Biochemist: What surface does this nanobody cover on its target, a ubiquitin-like domain-containing protein from Holdemania?

The target sequence is: MGKEVLLCFELVCSGARFECSVDPALSLQEIVEGLQEMCPAEIREEFDLSQPLILCDAQEHKILDEQKTAAQLRLDDGFKILIY

The starting binder is: EVQLVESGGGLVQAGGSLRLFCAASGFTDSIKIMAWLRQAPGKRREWVAYINRRGNTRYADSVRDRFTISRDNAKNTVSLQMNSLKPEDTAIYFCAAIVYFLTLNFRNPERYDHWGQGTQVTVSS

Folding the sequences together gives this model.
């Protein structure tokens, strides 16, 4: 219904960090695409959807499957994702 | 500041059609998401449809295939074409926008930071 999860992101190249509430039914790929649209312009220019992005669990240092939804990956509030 | 004004509401028989309009004014380049939400008597406000800057749309299951959201960027308007109306579609319909919130939860009414005053739609049987 009104489910959401608060995710924390860091763009590794610039060190930019931000939080975003997301619909957990979105895949990580959809989340990254949405961030490109919703983020302030100075952050938005760092997204390049013409190339695959690498999304990592910041704590476990594991690559996340971007085709999975946040719900399928069982991401909880405060989960930290690095974007390469 | 962004301002939203709805129009087009009214009384229509079941099975009929109605088209709502929302005119946006002010700093409209700052609008990221435009949406229609509705509130039926005695019920919580619920999301109906949204459209992003690229024209991508999503619809609540209850209105899919009957309602169409569209936008006219030149006139800064968003419309909601409502076909095959049912009595349960009776509600106050609100135009809403996300301007400030960084969110990807567009189905949550609490994530909309700008609202019109609403327009009544009544579907009689």
């Amino acid at each position: 219904m009104g489910k959401e999860v608060l995710l924390c992101f860091e763009l590794v190249c610039s060190g930019a960090r931000f939080e975003c509430s997301v619909d957990p039914a979105l895949s990580l790929q959809e989340i990254v695409e949405g961030l490109q649209e919703m983020c302030p312009a100075e952050i938005r220019e760092e997204f390049d959807l013409s190339q695959p992005l690498i999304l990592c669990d910041a704590q476990e240092h594991k690559i996340l499957d971007e085709q999975k939804t946040a719900a399928q990956l069982r991401l909880d509030d405060g989960f930290k994702i690095l974007i390469y | 500041e962004v301002q939203l004004v709805e129009s087009g509401g009214g009384l229509v028989q079941a099975g009929g059609s109605l088209r709502l309009f929302c005119a946006a004014s002010g700093f409209t380049d700052s609008i990221k998401i435009m949406a229609w939400l509705r509130q039926a008597p005695g019920k919580r406000r619920e999301w109906v449809a949204y459209i992003n800057r690229r024209g991508n749309t999503r619809y609540a299951d209850s209105v899919r295939d009957r309602f169409t959201i569209s936008r006219d960027n030149a006139k800064n308007t968003v419309s909601l074409q409502m076909n095959s109306l049912k009595p349960e579609d009776t509600a106050i319909y609100f135009c809403a926008a996300i301007v400030y919130f960084l969110t990807l939860n567009f189905r949550n009414p609490e994530r909309y930071d700008h609202w019109g005053q609403g327009t009544q739609v009544t579907v009689s049987s």

Structural biologist: It covers a strand, a neighbouring helix and nearby loops, with both hydrophobic and acidic side chains. All the structures and outcomes here are computed predictions, untested by experiment. Numbering runs sequentially along each chain, not by an antibody scheme, and each mutant is compared with the baseline, the best design so far.

Biochemist: Binder Asn52, in CDR2, only grazes target Glu37. How does N52T alter the interaction?

Structural biologist: The predicted interaction is essentially unaltered, so the baseline stays. Threonine also just brushes Glu37. Binder Lys32 loses a hydrogen bond and Leu102 its contact with target Cys39, at no evident cost.

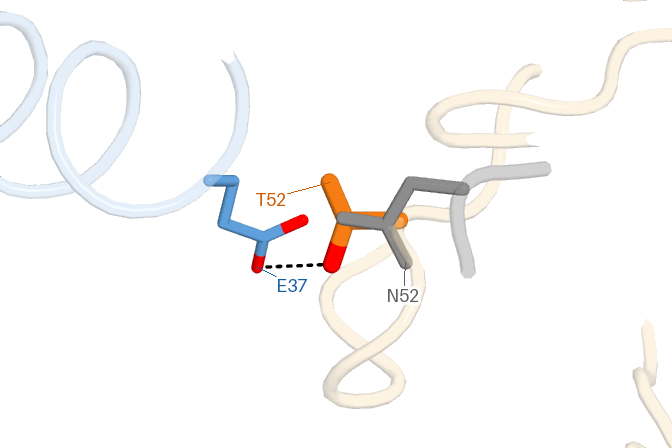
N52T beside target Glu37, with the old side chain gray, the new one orange and the target blue. Dashes in these pictures mark polar contacts in a single prediction; only those that persist from model to model count as bonds in the text.

Biochemist: In CDR3, Leu104 rests against target Cys20, Val22, Ile31, Gly34, Leu35 and Met38, and makes backbone hydrogen bonds with Ser21 and Asp23. How does L104F change affinity?

Structural biologist: It is predicted to lower it. The mutant has no dependable placement, but the rigid ring may be too bulky for this hydrophobic pocket between strand and helix.

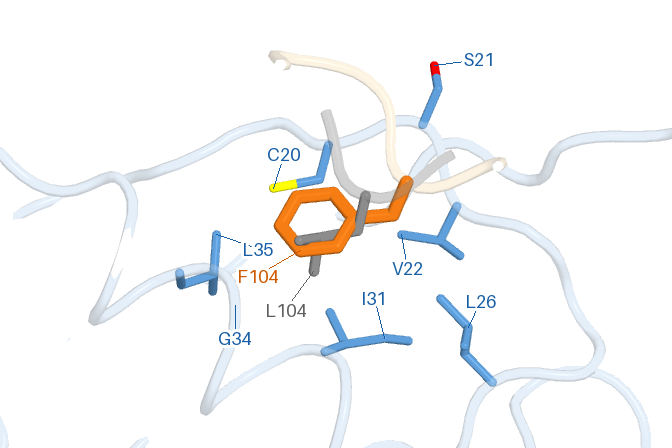
L104F among target Cys20, Val22, Ile31, Gly34 and Leu35.

Biochemist: CDR2's Asn56 has no consistent target contact. Would N56T make a stronger or weaker binder?

Structural biologist: Neither; predicted binding is comparable, and asparagine stays. Threonine finds no lasting partner either.

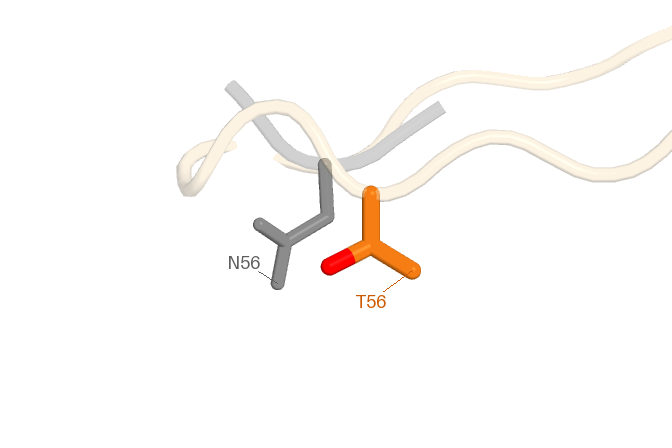
N56T, with no target residue near enough to draw.

Biochemist: Lys32, in CDR1, lies against target Met38 and hydrogen-bonds to its backbone. Would K32V beat the baseline?

Structural biologist: Probably not; it is expected to fall short. Its binding geometry is uncertain, though valine plausibly lacks the reach and the donor group that lysine uses.

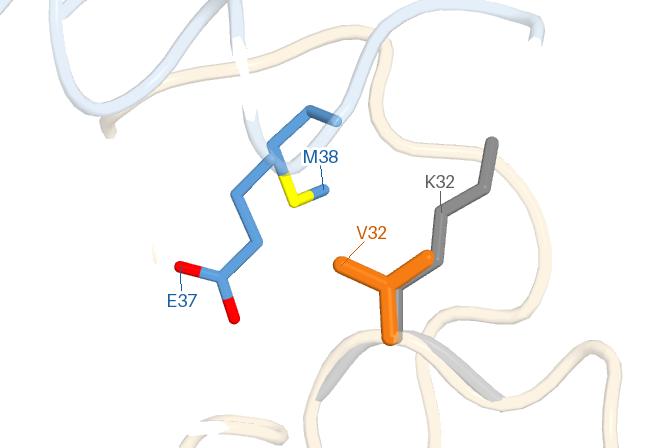
K32V laid onto the earlier pose, near target Glu37 and Met38.

Biochemist: CDR3's Thr103 hydrogen-bonds to target Ser21, including its backbone. What does T103S do to the interaction?

Structural biologist: The predicted interaction is diminished, and no clear arrangement emerges. Serine keeps the hydroxyl, so threonine's methyl may supply packing or steady the loop.

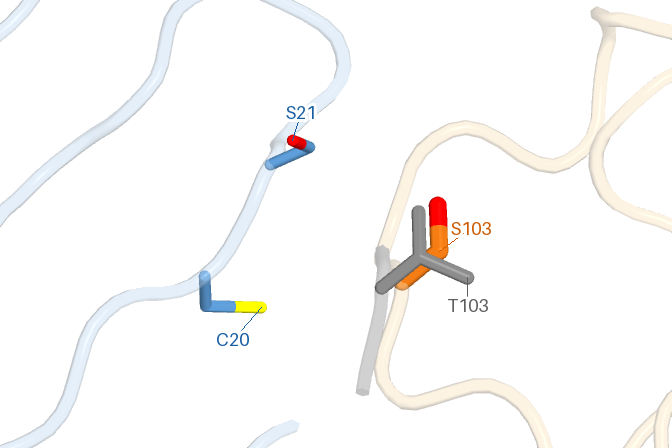
T103S beside target Cys20 and Ser21.

Biochemist: Take K32I with N108V. Binder Lys32 contacts target Met38, while CDR3's Asn108 skims target Gly2 and Glu4. What happens to affinity?

Structural biologist: It is expected to fall. The complex is too uncertain to read contacts from. Losing lysine would fit the K32V result, but neither replacement is isolated.

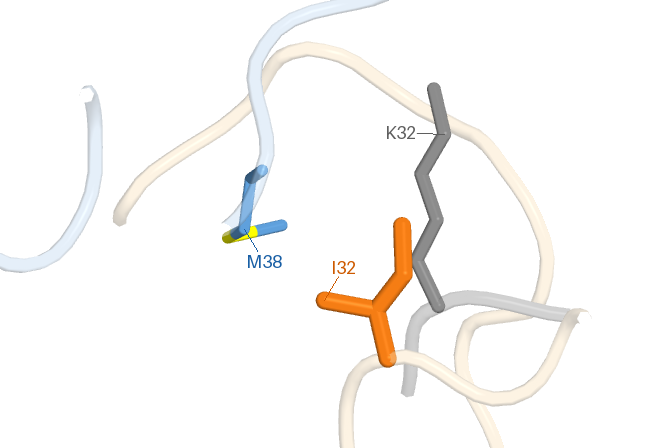
K32I near target Met38.

Biochemist: In CDR3, Ile98 hardly reaches target Met38, and Arg107 forms a salt bridge with target Asp23. Stronger or weaker with I98Y and R107E?

Structural biologist: Weaker, by prediction, with no reliable pose. Glutamate could repel Asp23, although the larger tyrosine may also contribute.

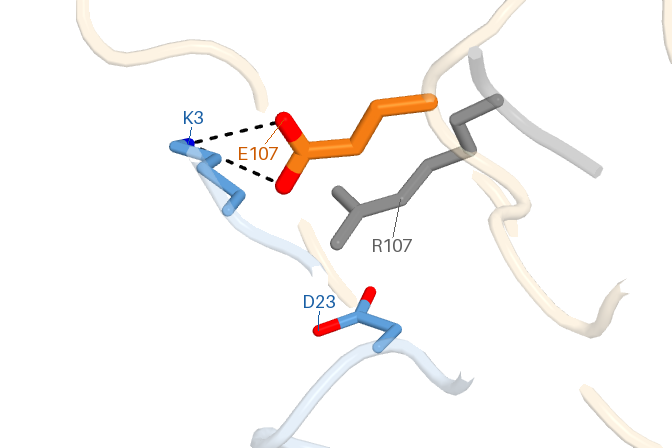
R107E near target Lys3 and Asp23.

Biochemist: Suppose N52T comes with L102D. Binder Asn52 grazes target Glu37, and CDR3's Leu102 sits against target Cys20, Met38 and Cys39. Would that beat the baseline?

Structural biologist: Most likely, yes; predicted binding improves, and both replacements carry forward. Thr52 has no stable contact, and Asp102 only brushes Cys20 and Met38. Elsewhere, binder Lys32 and Ile33 leave target Met38, with Lys32 settling against target Glu37. Binder Arg53 gains a salt bridge to that glutamate, and binder Asn56 a hydrogen bond to target Glu33. Since N52T alone is neutral, L102D is the likelier driver, perhaps by shifting the binder toward the helix's acidic residues.

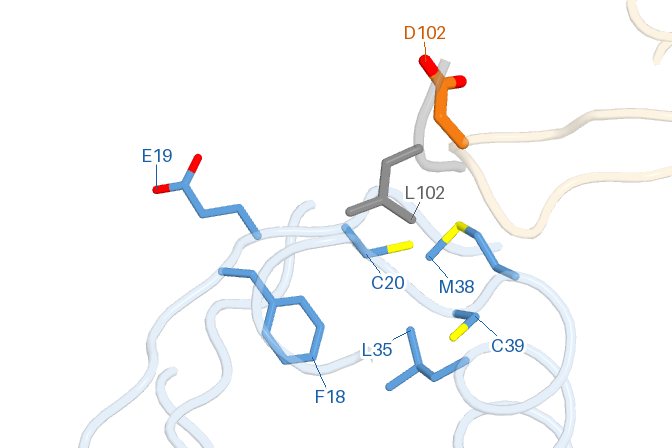
L102D with target Phe18, Cys20, Leu35, Met38 and Cys39.

Biochemist: Binder Thr103 now simply rests against target Ser21. How does T103H alter the interaction?

Structural biologist: The modelled interaction is diminished. Histidine still meets Ser21, but binder Arg53 loses its bridge to target Glu37, and binder Asn108 its contact with target Met1. The ring may disturb how the binder sits.

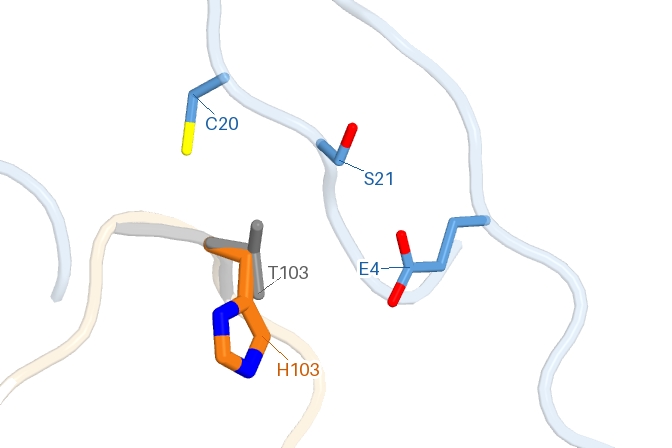
T103H with target Glu4, Cys20 and Ser21.

Biochemist: And that Asn108, lying against target Met1: how does N108F change affinity?

Structural biologist: Predicted affinity is about unchanged, so the baseline stands. Phenylalanine touches both Met1 and Gly2, but the target's chain end may be too mobile to reward extra packing.

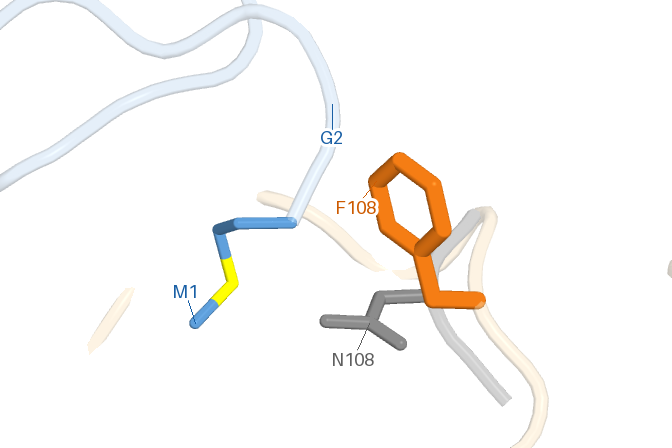
N108F beside target Met1 and Gly2.

Biochemist: On this baseline, with binder Thr103 against target Ser21, is T103S stronger or weaker?

Structural biologist: Weaker, as modelled. Serine keeps that contact, yet binder Arg53 loses its salt bridge and Phe101 its packing, both with target Glu37. With larger and smaller residues both faring worse, threonine's branched shape may be what positions the loop.

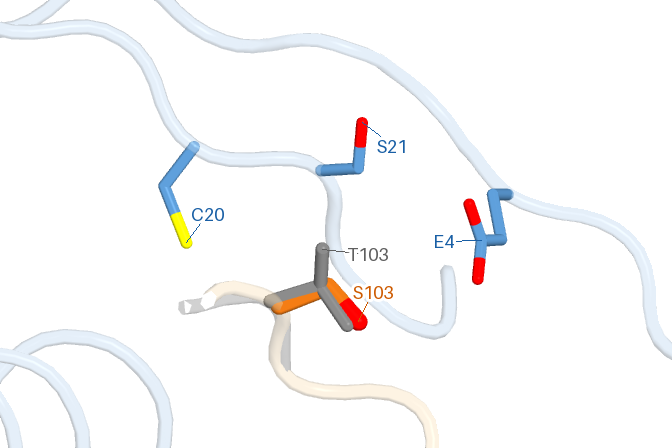
T103S with target Glu4, Cys20 and Ser21.

Biochemist: CDR2's Arg58 bridges to target Glu30, touches Leu26 and hydrogen-bonds to the Ala25 backbone. Would R58H outdo the baseline?

Structural biologist: Probably not; it is predicted to fall short. Histidine hydrogen-bonds to target Glu30 and Glu33, and binder Tyr50, Thr52 and Arg53 gain contacts. However, the Glu30 salt bridge goes, as does binder Arg107's to target Asp23, and binder Asn56 and Asn105 lose contacts. The gains apparently cannot replace a long, charged side chain.

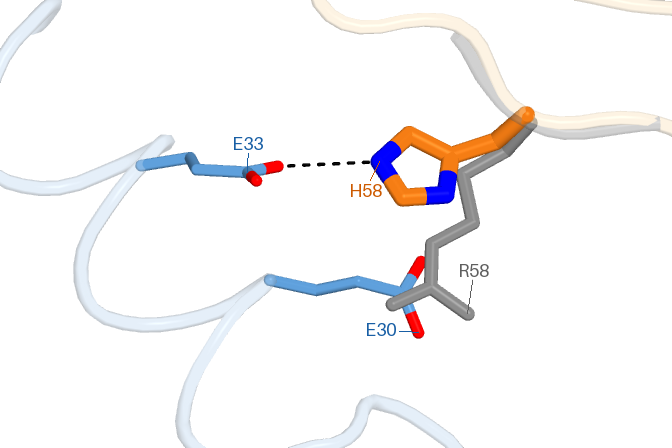
R58H near target Glu30 and Glu33, with the old binder laid onto the new pose.

Biochemist: CDR3's Phe106 has no persistent target contact in this baseline. How does F106Y affect the interaction?

Structural biologist: The predicted interaction is enhanced, and this becomes the baseline. Tyrosine leans on target Leu26, and binder Leu104 picks up target Met38. Better seating of the loop may explain it, since no hydrogen bond to the target appears for the hydroxyl.

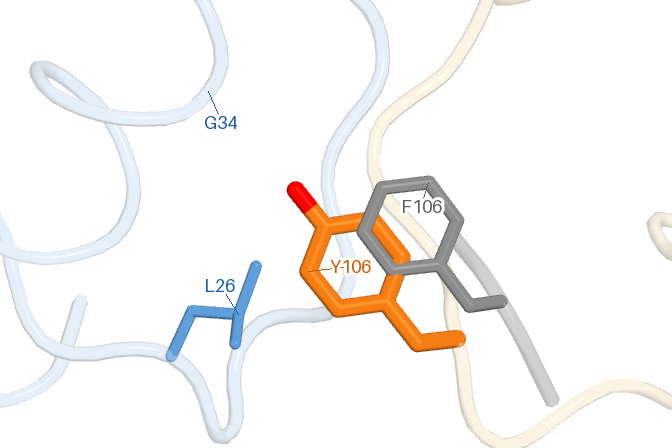
F106Y with target Leu26 and Gly34.

Biochemist: Binder Thr103 touches target Ser21, while nearby Asn105 hydrogen-bonds to target Glu4 and lies against Asp23. How do T103S and N105K together change affinity?

Structural biologist: Predicted affinity drops sharply, and the binder cannot be placed reliably. T103S is unfavorable on earlier baselines, and lysine may add to that by disrupting asparagine's close polar fit, but its share is unknown.

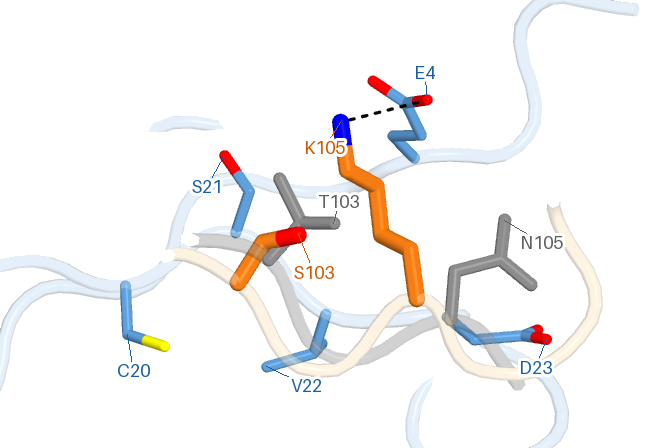
N105K and T103S with target Glu4, Ser21 and Asp23.

Biochemist: CDR3's Phe101 lies against target Gly34 and Met38. Is F101L a stronger or weaker binder?

Structural biologist: Stronger, by prediction, so it joins the baseline. Leucine keeps only Met38, while binder Arg53 adds packing against target Glu37. A smaller hydrophobic group may let the helix sit more snugly.

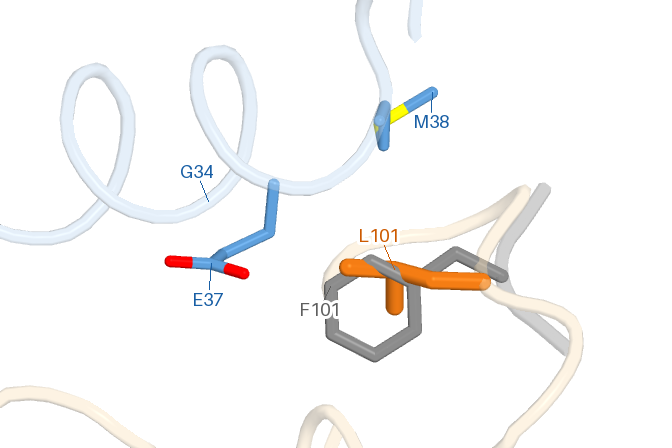
F101L beside target Gly34, Glu37 and Met38.

Biochemist: Binder Leu104 fills the hydrophobic pocket, and Arg107 pairs with target Asp23. Would L104Q with R107I beat the baseline?

Structural biologist: Probably not; it is predicted to fall far short, without a trustworthy pose. Burying a polar amide and removing a salt bridge could each be costly, and this mutant cannot separate them.

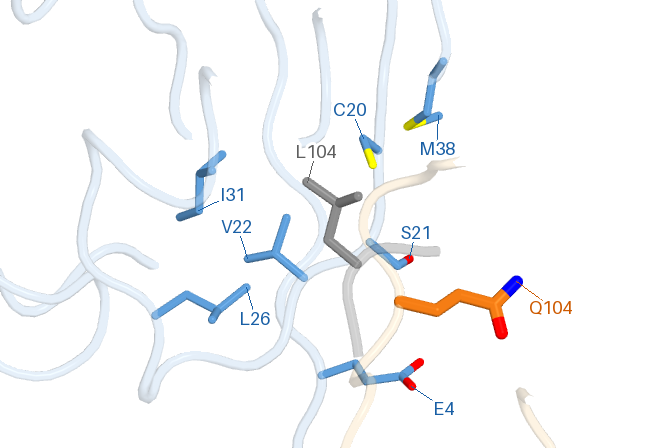
L104Q laid onto the earlier pose, among target Cys20, Val22, Ile31 and Met38.

Biochemist: With binder Lys32 against target Glu37 and Leu104 in its pocket, how do K32R and L104M alter the interaction?

Structural biologist: The computed interaction is diminished. Arginine adds a salt bridge and a hydrogen bond with Glu37, while methionine keeps the backbone bonds and trades target Met38 for Leu35. These contacts do not explain the decline, and neither replacement can be singled out.

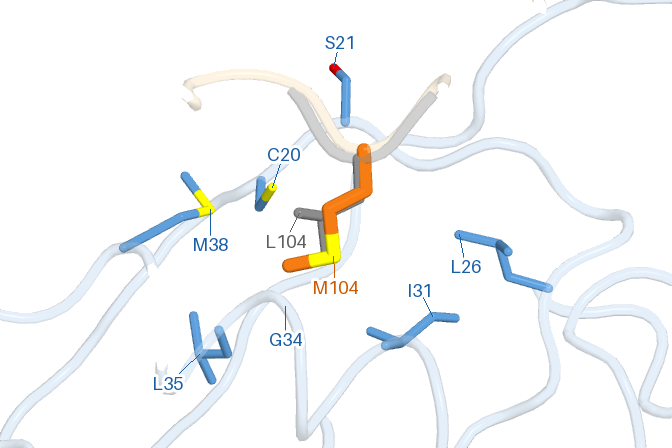
L104M among target Cys20, Ile31, Gly34, Leu35 and Met38.

Biochemist: CDR2's Arg54 now touches target Glu33, hydrogen-bonds to Gln36 and bridges to Asp48. What does R54Y do to affinity?

Structural biologist: It is predicted to lower it greatly. Tyrosine retains the Glu33 and Gln36 contacts and adds target Glu37, and binder Asn56 reaches target Glu30. But the Asp48 bridge disappears, suggesting that charge matters more here than added contact.

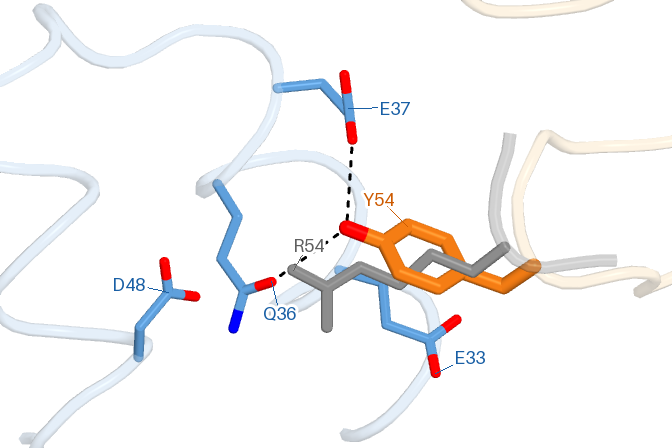
R54Y with target Glu33, Gln36, Glu37 and Asp48.

Biochemist: Binder Leu104 contacts target Cys20, Val22, Ile31, Gly34 and Met38. Would L104V surpass the baseline?

Structural biologist: Probably not; weaker binding is expected. Valine preserves the backbone bonds but packs against only Val22 and Gly34, so it seems too short to fill the pocket.

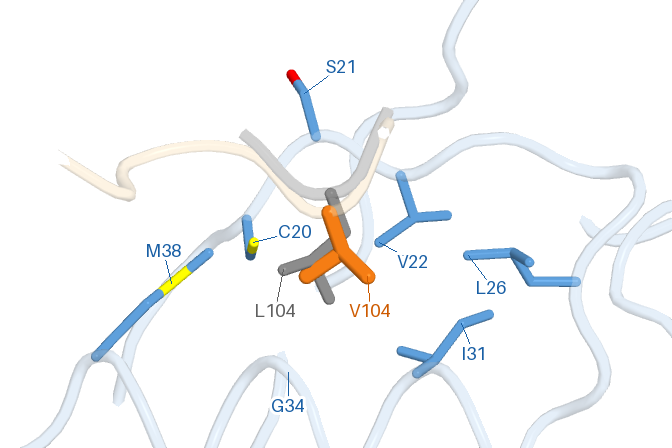
L104V among target Cys20, Val22, Ile31, Gly34 and Met38.

Biochemist: Which design comes out best overall?

Structural biologist: The one carrying N52T, F101L, L102D and F106Y. It is predicted to bind far better than the start, with a confidently modelled interface.

Its sequence is: EVQLVESGGGLVQAGGSLRLFCAASGFTDSIKIMAWLRQAPGKRREWVAYITRRGNTRYADSVRDRFTISRDNAKNTVSLQMNSLKPEDTAIYFCAAIVYLDTLNYRNPERYDHWGQGTQVTVSS

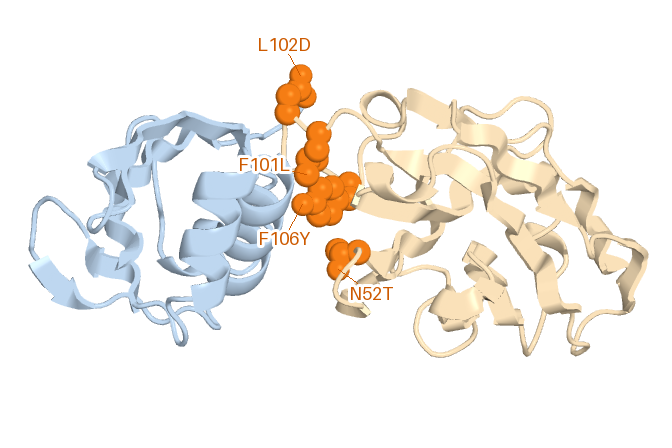
The whole final complex, target pale blue and binder pale orange, with side chains that differ from the start as orange spheres.

Biochemist: So what does this target want from a binder?

Structural biologist: The predictions favor a CDR3 whose backbone pairs with target Ser21 and Asp23, with leucine at binder position 104 filling the adjacent pocket. Around it they favor threonine at 103, leucine at 101 and, alongside Thr52, aspartate at 102. Tyrosine is preferred at 106, although its contact with target Leu26 is not evident in the final complex.

They also favor positive and polar side chains facing the acidic rim: binder Arg54 with target Asp48, Arg58 with Glu30, Arg53 and Lys32 with Glu37, Arg107 with Asp23, and Asn105 and Arg111 with Glu4. Single replacements support Lys32, Arg54 and Arg58; the others rest on contacts or paired replacements. The predictions argue against resizing binder Thr103 or Leu104, and against giving up those salt bridges for neutral contacts.